# Fitting a nanobody to a bacterial deaminase

A protein surface that mixes charged side chains, hydrocarbon and exposed backbone poses a chemical problem: a binder must displace water from it while finding partners for the polar groups it buries. The helices and loops at this site on bacterial 2-iminobutanoate/2-iminopropanoate deaminase presented such a mixture.

Target sequence: MITYINPPQLGDYSGSGLSSGTATDRFVYAAGLALDQNTMKRRADAETIADEVRICLENIGIILAEQGLTLRNVVKTTCYLRDETYRGEFITAYKAVFDPGPYPARCSFVLGLASNLRVQIEAVAAKNADET

Starting nanobody (VHH) sequence: QLQLQESGPGLVKPSETLSLTCTVSGGFKLTGLYFWGWIRQPPGKGLEWIGHILVTGIAKYEPSLENRVTISVDTSKNQFSLKLSSVTAADTAVYYCARFDGRNKPDHRGQGTLVTVSS

The predicted pose of the binder on its target:
Amino acid sequence: MITYINPPQLGDYSGSGLSSGTATDRFVYAAGLALDQNTMKRRADAETIADEVRICLENIGIILAEQGLTLRNVVKTTCYLRDETYRGEFITAYKAVFDPGPYPARCSFVLGLASNLRVQIEAVAAKNADET
Amino acid sequence: QLQLQESGPGLVKPSETLSLTCTVSGGFKLTGLYFWGWIRQPPGKGLEWIGHILVTGIAKYEPSLENRVTISVDTSKNQFSLKLSSVTAADTAVYYCARFDGRNKPDHRGQGTLVTVSS
């Protein structure tokens, strides 16, 4: 019924009490973080906001692939920004990943983030997203 | 618009490696929105899925071919490739590159290229 998804590429988070993603018969839930699992800090290659967005969505894609899905199956994202000034670059980078659309439903928030992260993204994807 | 074009040798000797490249064009780029991969149609048979890949490098292959097949991606050239080793006459087919919208069903494919395995 419930599948717990922990791709080796994203590291082992069981010591912190979470899975990278979970799946039911209908949906996959995935969290995308540009976190270095060895240092528990933002990855060095997440230099810009755009890099961080791309990495978050790539990591979500890795989780979804364990269930045979791609980012095309994403129906909803929830996006977290540490600072409002990131919004312009965030939108540009996010849109480039999902272009030419259609786009997931999205809500975004500005709040504090741990581990020197500037962006976090979580997603819900639908299995067999559309009937014809 | 979306264009997928196969290229590579049409004749391969038994025991050697079949090598094909797919070039994506028409204003489209290799992205993580889709899987990118290969299917084939042997003479007088239906389409057979060979495998597909995410642009991050994660691939999945038809189990019967898994030990002989590699799919690779080069996003800088907007290309992905197929290598099938140790070929026999049973590998003679029309090979198509394709874009997949999840599962093993393509939503777009190229025109195909015949590859014949023969001495």

All structures and effects described here were computed, not determined by experiment. Residues are numbered sequentially along each chain, without an antibody numbering scheme. Each mutant was made from the template, meaning the best design up to that point, by swaps in the binder's recognition loops, CDR1 to CDR3.

## Glycine 32 to isoleucine

Gly32, in the binder's CDR1, only grazed the target's Thr70 and Leu71. The isoleucine form was predicted to grip the target more tightly, and it became the template. Ile32 rested against the target's Glu58, probably covering surface that glycine, with no side chain, could not reach.

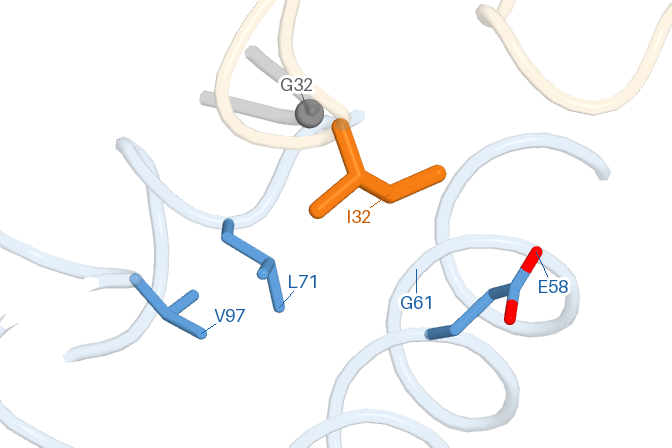
Glycine 32 to isoleucine, with the old residue in gray, the new side chain in orange and target residues Glu58, Gly61, Leu71 and Val97 in blue. In every panel, a dashed line is a polar contact in that particular model; the text counts only contacts that most of the models share.

## Leucine 33 to asparagine and lysine 105 to tyrosine

The binder's Leu33 lay against target residues Leu71, Arg72 and Phe98 and made a backbone hydrogen bond to Thr70. Lys105, in CDR3, had no lasting target contact. The modelled interface of this double mutant was worse than the template's.

Asn33 gained a hydrogen bond to the target's Val97 backbone but lost Phe98, while Tyr105 found no steady partner. Lost hydrophobic packing was a plausible cause, although the two swaps were not separated.

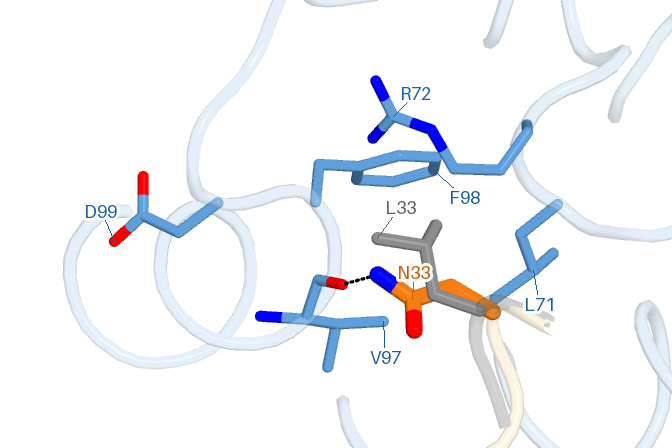
Leucine 33 to asparagine, with target residues Leu71, Arg72, Val97 and Phe98.

## Isoleucine 32 to lysine

The template's Ile32 leaned on the target's Glu58. With lysine there, predicted affinity was severely compromised. No reliable bound arrangement emerged, so contacts could not explain the loss. A nearby glutamate was evidently no guarantee that a positive charge would fit.

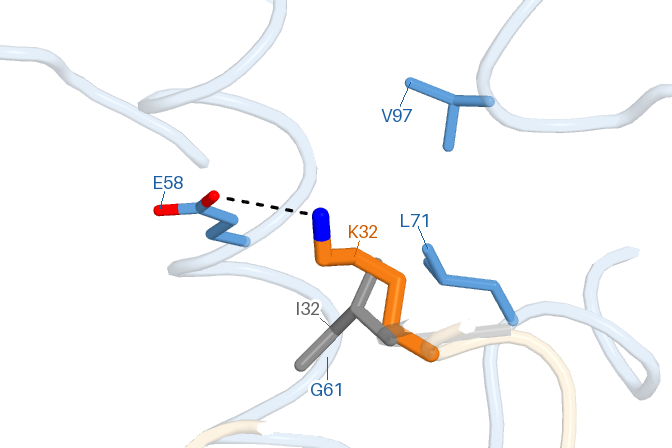
Isoleucine 32 to lysine, with target residues Glu58, Gly61, Leu71 and Val97.

## Aspartate 101 to glutamate

Asp101, in CDR3, made backbone hydrogen bonds to the target's Thr70 and Asn73 and touched Arg72. The glutamate mutant was modelled as a tighter binder and became the template. Glu101 gave up the Asn73 bond but added a salt bridge to Arg72, perhaps because its extra methylene brought the carboxylate within reach.

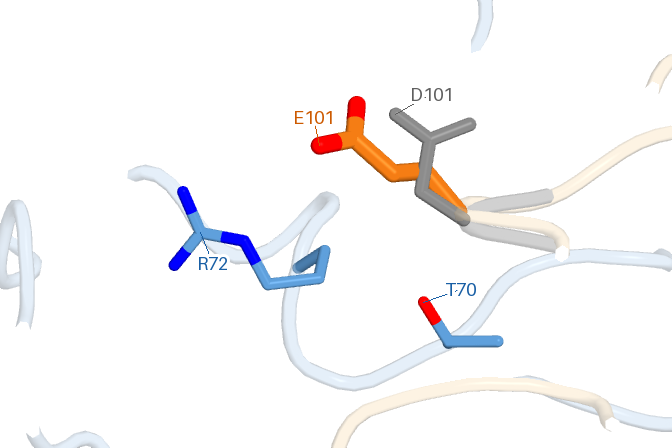
Aspartate 101 to glutamate, with target residues Thr70 and Arg72.

## Phenylalanine 35 to histidine

Phe35, in CDR1, covered the target's Ala65, Gly68, Leu69 and Thr70, where a helix gave way to a loop. The histidine form was predicted to grip far less tightly. It could not be placed with confidence, and the smaller, more polar ring may have suited this patch poorly.

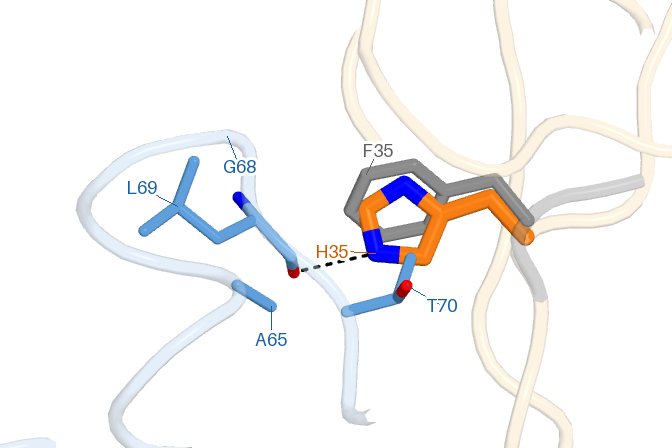
Phenylalanine 35 to histidine, with target residues Ala65, Gly68, Leu69 and Thr70.

## Glycine 102 to alanine

Gly102, in CDR3, brushed the target's Gly68, Leu69, Thr70 and Asn73. The computed interface with alanine was far better, and the swap was carried forward.

Ala102 settled against Leu69. Its methyl group probably filled a small gap and may also have stiffened the loop. The gain came even though the binder's Glu101 lost its salt bridge to the target's Arg72, which suggested that this bridge was dispensable.

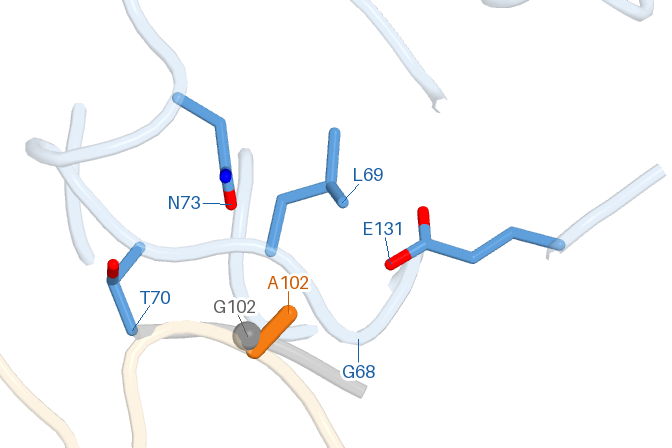
Glycine 102 to alanine, with target residues Gly68, Leu69, Thr70, Asn73 and Glu131.

## Tryptophan 36 to tyrosine

The binder's Trp36 made no sustained contact with the target. Predicted affinity with tyrosine was essentially unaltered, and the template stayed. Tyr36 did not engage the target either, which probably explained the tolerance.

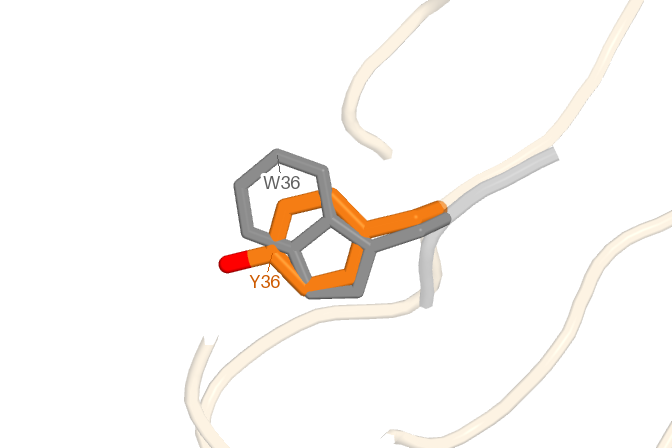
Tryptophan 36 to tyrosine, with no target residue near enough to be drawn.

## Leucine 33 to aspartate

The template's Leu33 touched the target's Leu71, Arg72 and Phe98, with a backbone hydrogen bond to Thr70. Aspartate gave a looser binder in the prediction.

Asp33 added both a salt bridge and a backbone-to-backbone hydrogen bond with Arg72. However, it lost Phe98, and the binder's Glu101 stopped resting on Arg72. As with asparagine, new polar bonds apparently failed to repay the loss of nonpolar contact.

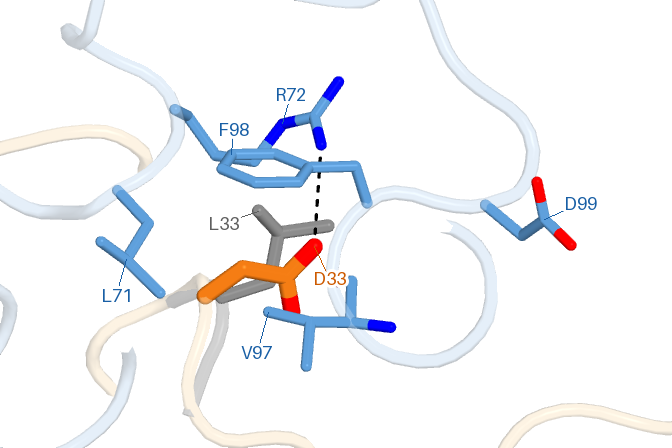
Leucine 33 to aspartate, with target residues Leu71, Arg72, Val97 and Phe98.

## Isoleucine 32 to valine

In this template, Ile32 reached both Glu58 and Leu71 of the target. The valine form was expected to hold the target less tightly. One carbon smaller, Val32 kept Glu58 but lost Leu71, and the binder's Leu54 came away from the target's Ala65. Taken with glycine and lysine, this suggested a need for both reach and nonpolar character.

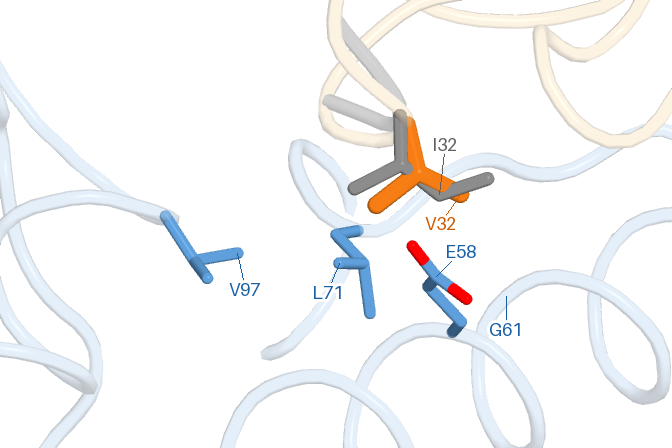
Isoleucine 32 to valine, with target residues Glu58, Gly61, Leu71 and Val97.

## Phenylalanine 35 to tyrosine

The binder's Phe35 sat on the target's Ala65 and the loop from Gly68 to Thr70. With tyrosine, the predicted interface was far worse than the template's. No dependable pose was found, so the cause remained uncertain, but the added hydroxyl may have lacked room or a bonding partner.

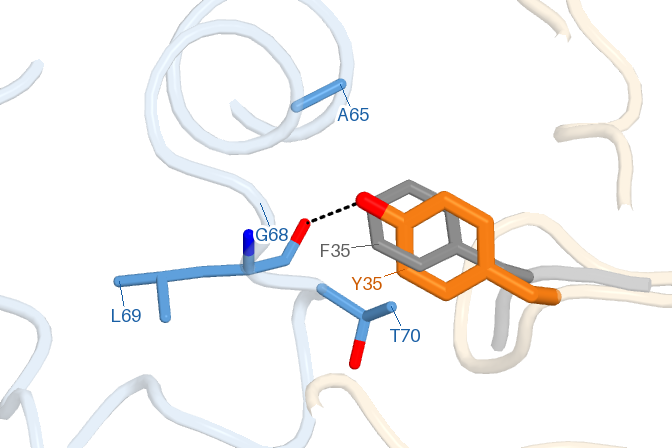
Phenylalanine 35 to tyrosine, with target residues Ala65, Gly68, Leu69 and Thr70.

## Phenylalanine 35 to glycine

This swap removed the binder's ring from the same four target residues. Computed affinity fell sharply. Gly35 made only glancing contact with the target's Thr70. New contacts elsewhere, from binder Thr56 to target Glu58 and from binder Lys60 to target Glu66, apparently could not replace the ring's packing.

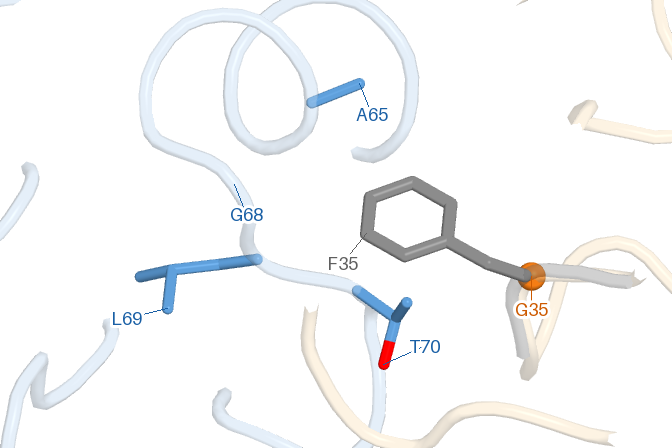
Phenylalanine 35 to glycine, with target residues Ala65, Gly68, Leu69 and Thr70.

## Arginine 103 to valine

Arg103, in CDR3, lay against the target's Gly68, and their backbones shared a hydrogen bond. The valine mutant was predicted to bind about as tightly as the template, which was retained. Val103 preserved both interactions, suggesting that the main chain did most of the work here.

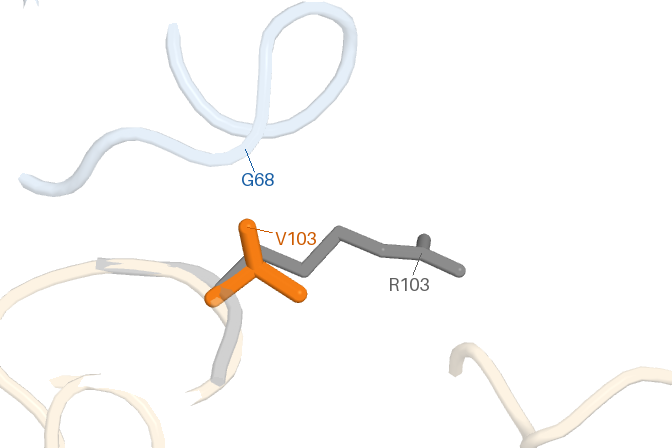
Arginine 103 to valine, with target residue Gly68.

## Isoleucine 58 to histidine and alanine 102 to serine

Ile58, in CDR2, touched the target's Gln9 and Ile62, while the binder's Ala102 touched the target's Leu69. The modelled interface roughly equalled the template's, and this mutant was not adopted.

His58 kept Ile62 and formed hydrogen bonds to the target's Gln9 and Glu66. Ser102 kept Leu69 and bonded to the target's Glu131, and binder Thr56 met target Glu58. The new bonds may only have repaid the cost of shedding water, or the swaps may have offset each other.

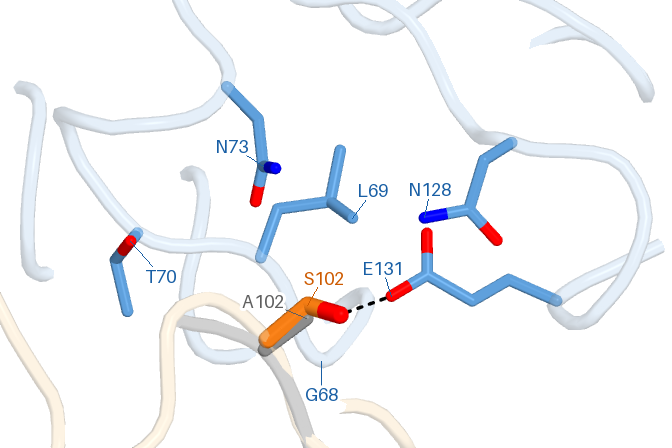
Alanine 102 to serine, with target residues including Leu69, Asn128 and Glu131.

## Phenylalanine 35 to tryptophan

The template's Phe35 spanned the target's Ala65, Gly68, Leu69 and Thr70. The tryptophan form had a far weaker predicted grip. It yielded no trustworthy pose, possibly because the double ring was too bulky. Since smaller and more polar replacements had also failed, a close fit to phenylalanine seemed likely.

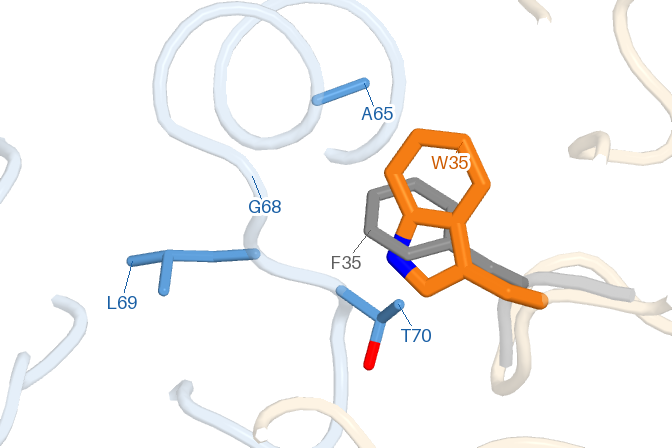
Phenylalanine 35 to tryptophan, with target residues Ala65, Gly68, Leu69 and Thr70.

## Alanine 102 to serine and proline 106 to isoleucine

In CDR3, Ala102 rested on the target's Leu69, and Pro106 had no persistent target contact. The predicted interface for this pair was better than the template's, and both swaps were kept.

Ser102 retained Leu69 and formed a hydrogen bond to the target's Glu131, against which the binder's Asn104 now also packed. Ile106 made no steady contact, but replacing proline may have let the loop settle differently. Neither swap was tested alone, so the credit belonged to the pair.

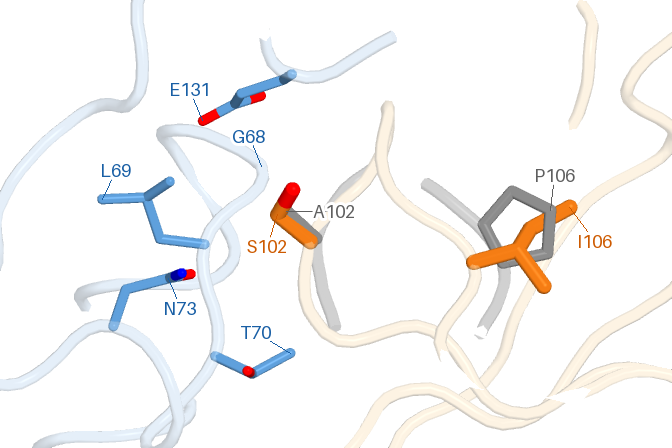
Alanine 102 to serine and proline 106 to isoleucine, with target residues including Leu69 and Glu131.

## The resulting design

This double mutant was the best design overall and was predicted to bind far better than the starting nanobody. It carried glycine 32 to isoleucine, aspartate 101 to glutamate, glycine 102 to serine (by way of alanine) and proline 106 to isoleucine, and its interface was modelled with confidence.

Final sequence: QLQLQESGPGLVKPSETLSLTCTVSGGFKLTILYFWGWIRQPPGKGLEWIGHILVTGIAKYEPSLENRVTISVDTSKNQFSLKLSSVTAADTAVYYCARFESRNKIDHRGQGTLVTVSS

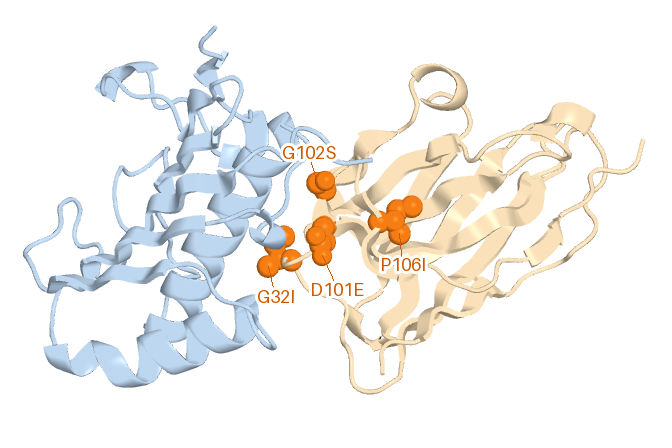
The whole final complex, with the target in pale blue, the binder in pale orange and side chains that differ from the start as orange spheres.

## What this target wanted from a binder

The predictions favored a hydrophobic CDR1: isoleucine at 32 to span the target's Glu58 and Leu71, leucine at 33 to reach its Phe98, and phenylalanine at 35 to cover the junction of helix and loop. In CDR2, Leu54 and Ile58 added packing around the target's Ile62, although neither was varied alone.

In CDR3, they favored glutamate over aspartate at 101 and a small side chain at 102 against the target's Leu69, either alanine or, better still, serine accompanied by Ile106. Backbone hydrogen bonds from binder positions 33, 101 and 103 held the target's stretch from Gly68 to Arg72. Binder positions 36 and 103 each tolerated the one swap tried.

The predictions argued against replacing Phe35, shortening Ile32 or making it lysine, and trading the packing of Leu33 for polar bonds. At this site, a close nonpolar fit was a better guide to predicted affinity than additional hydrogen bonds or salt bridges.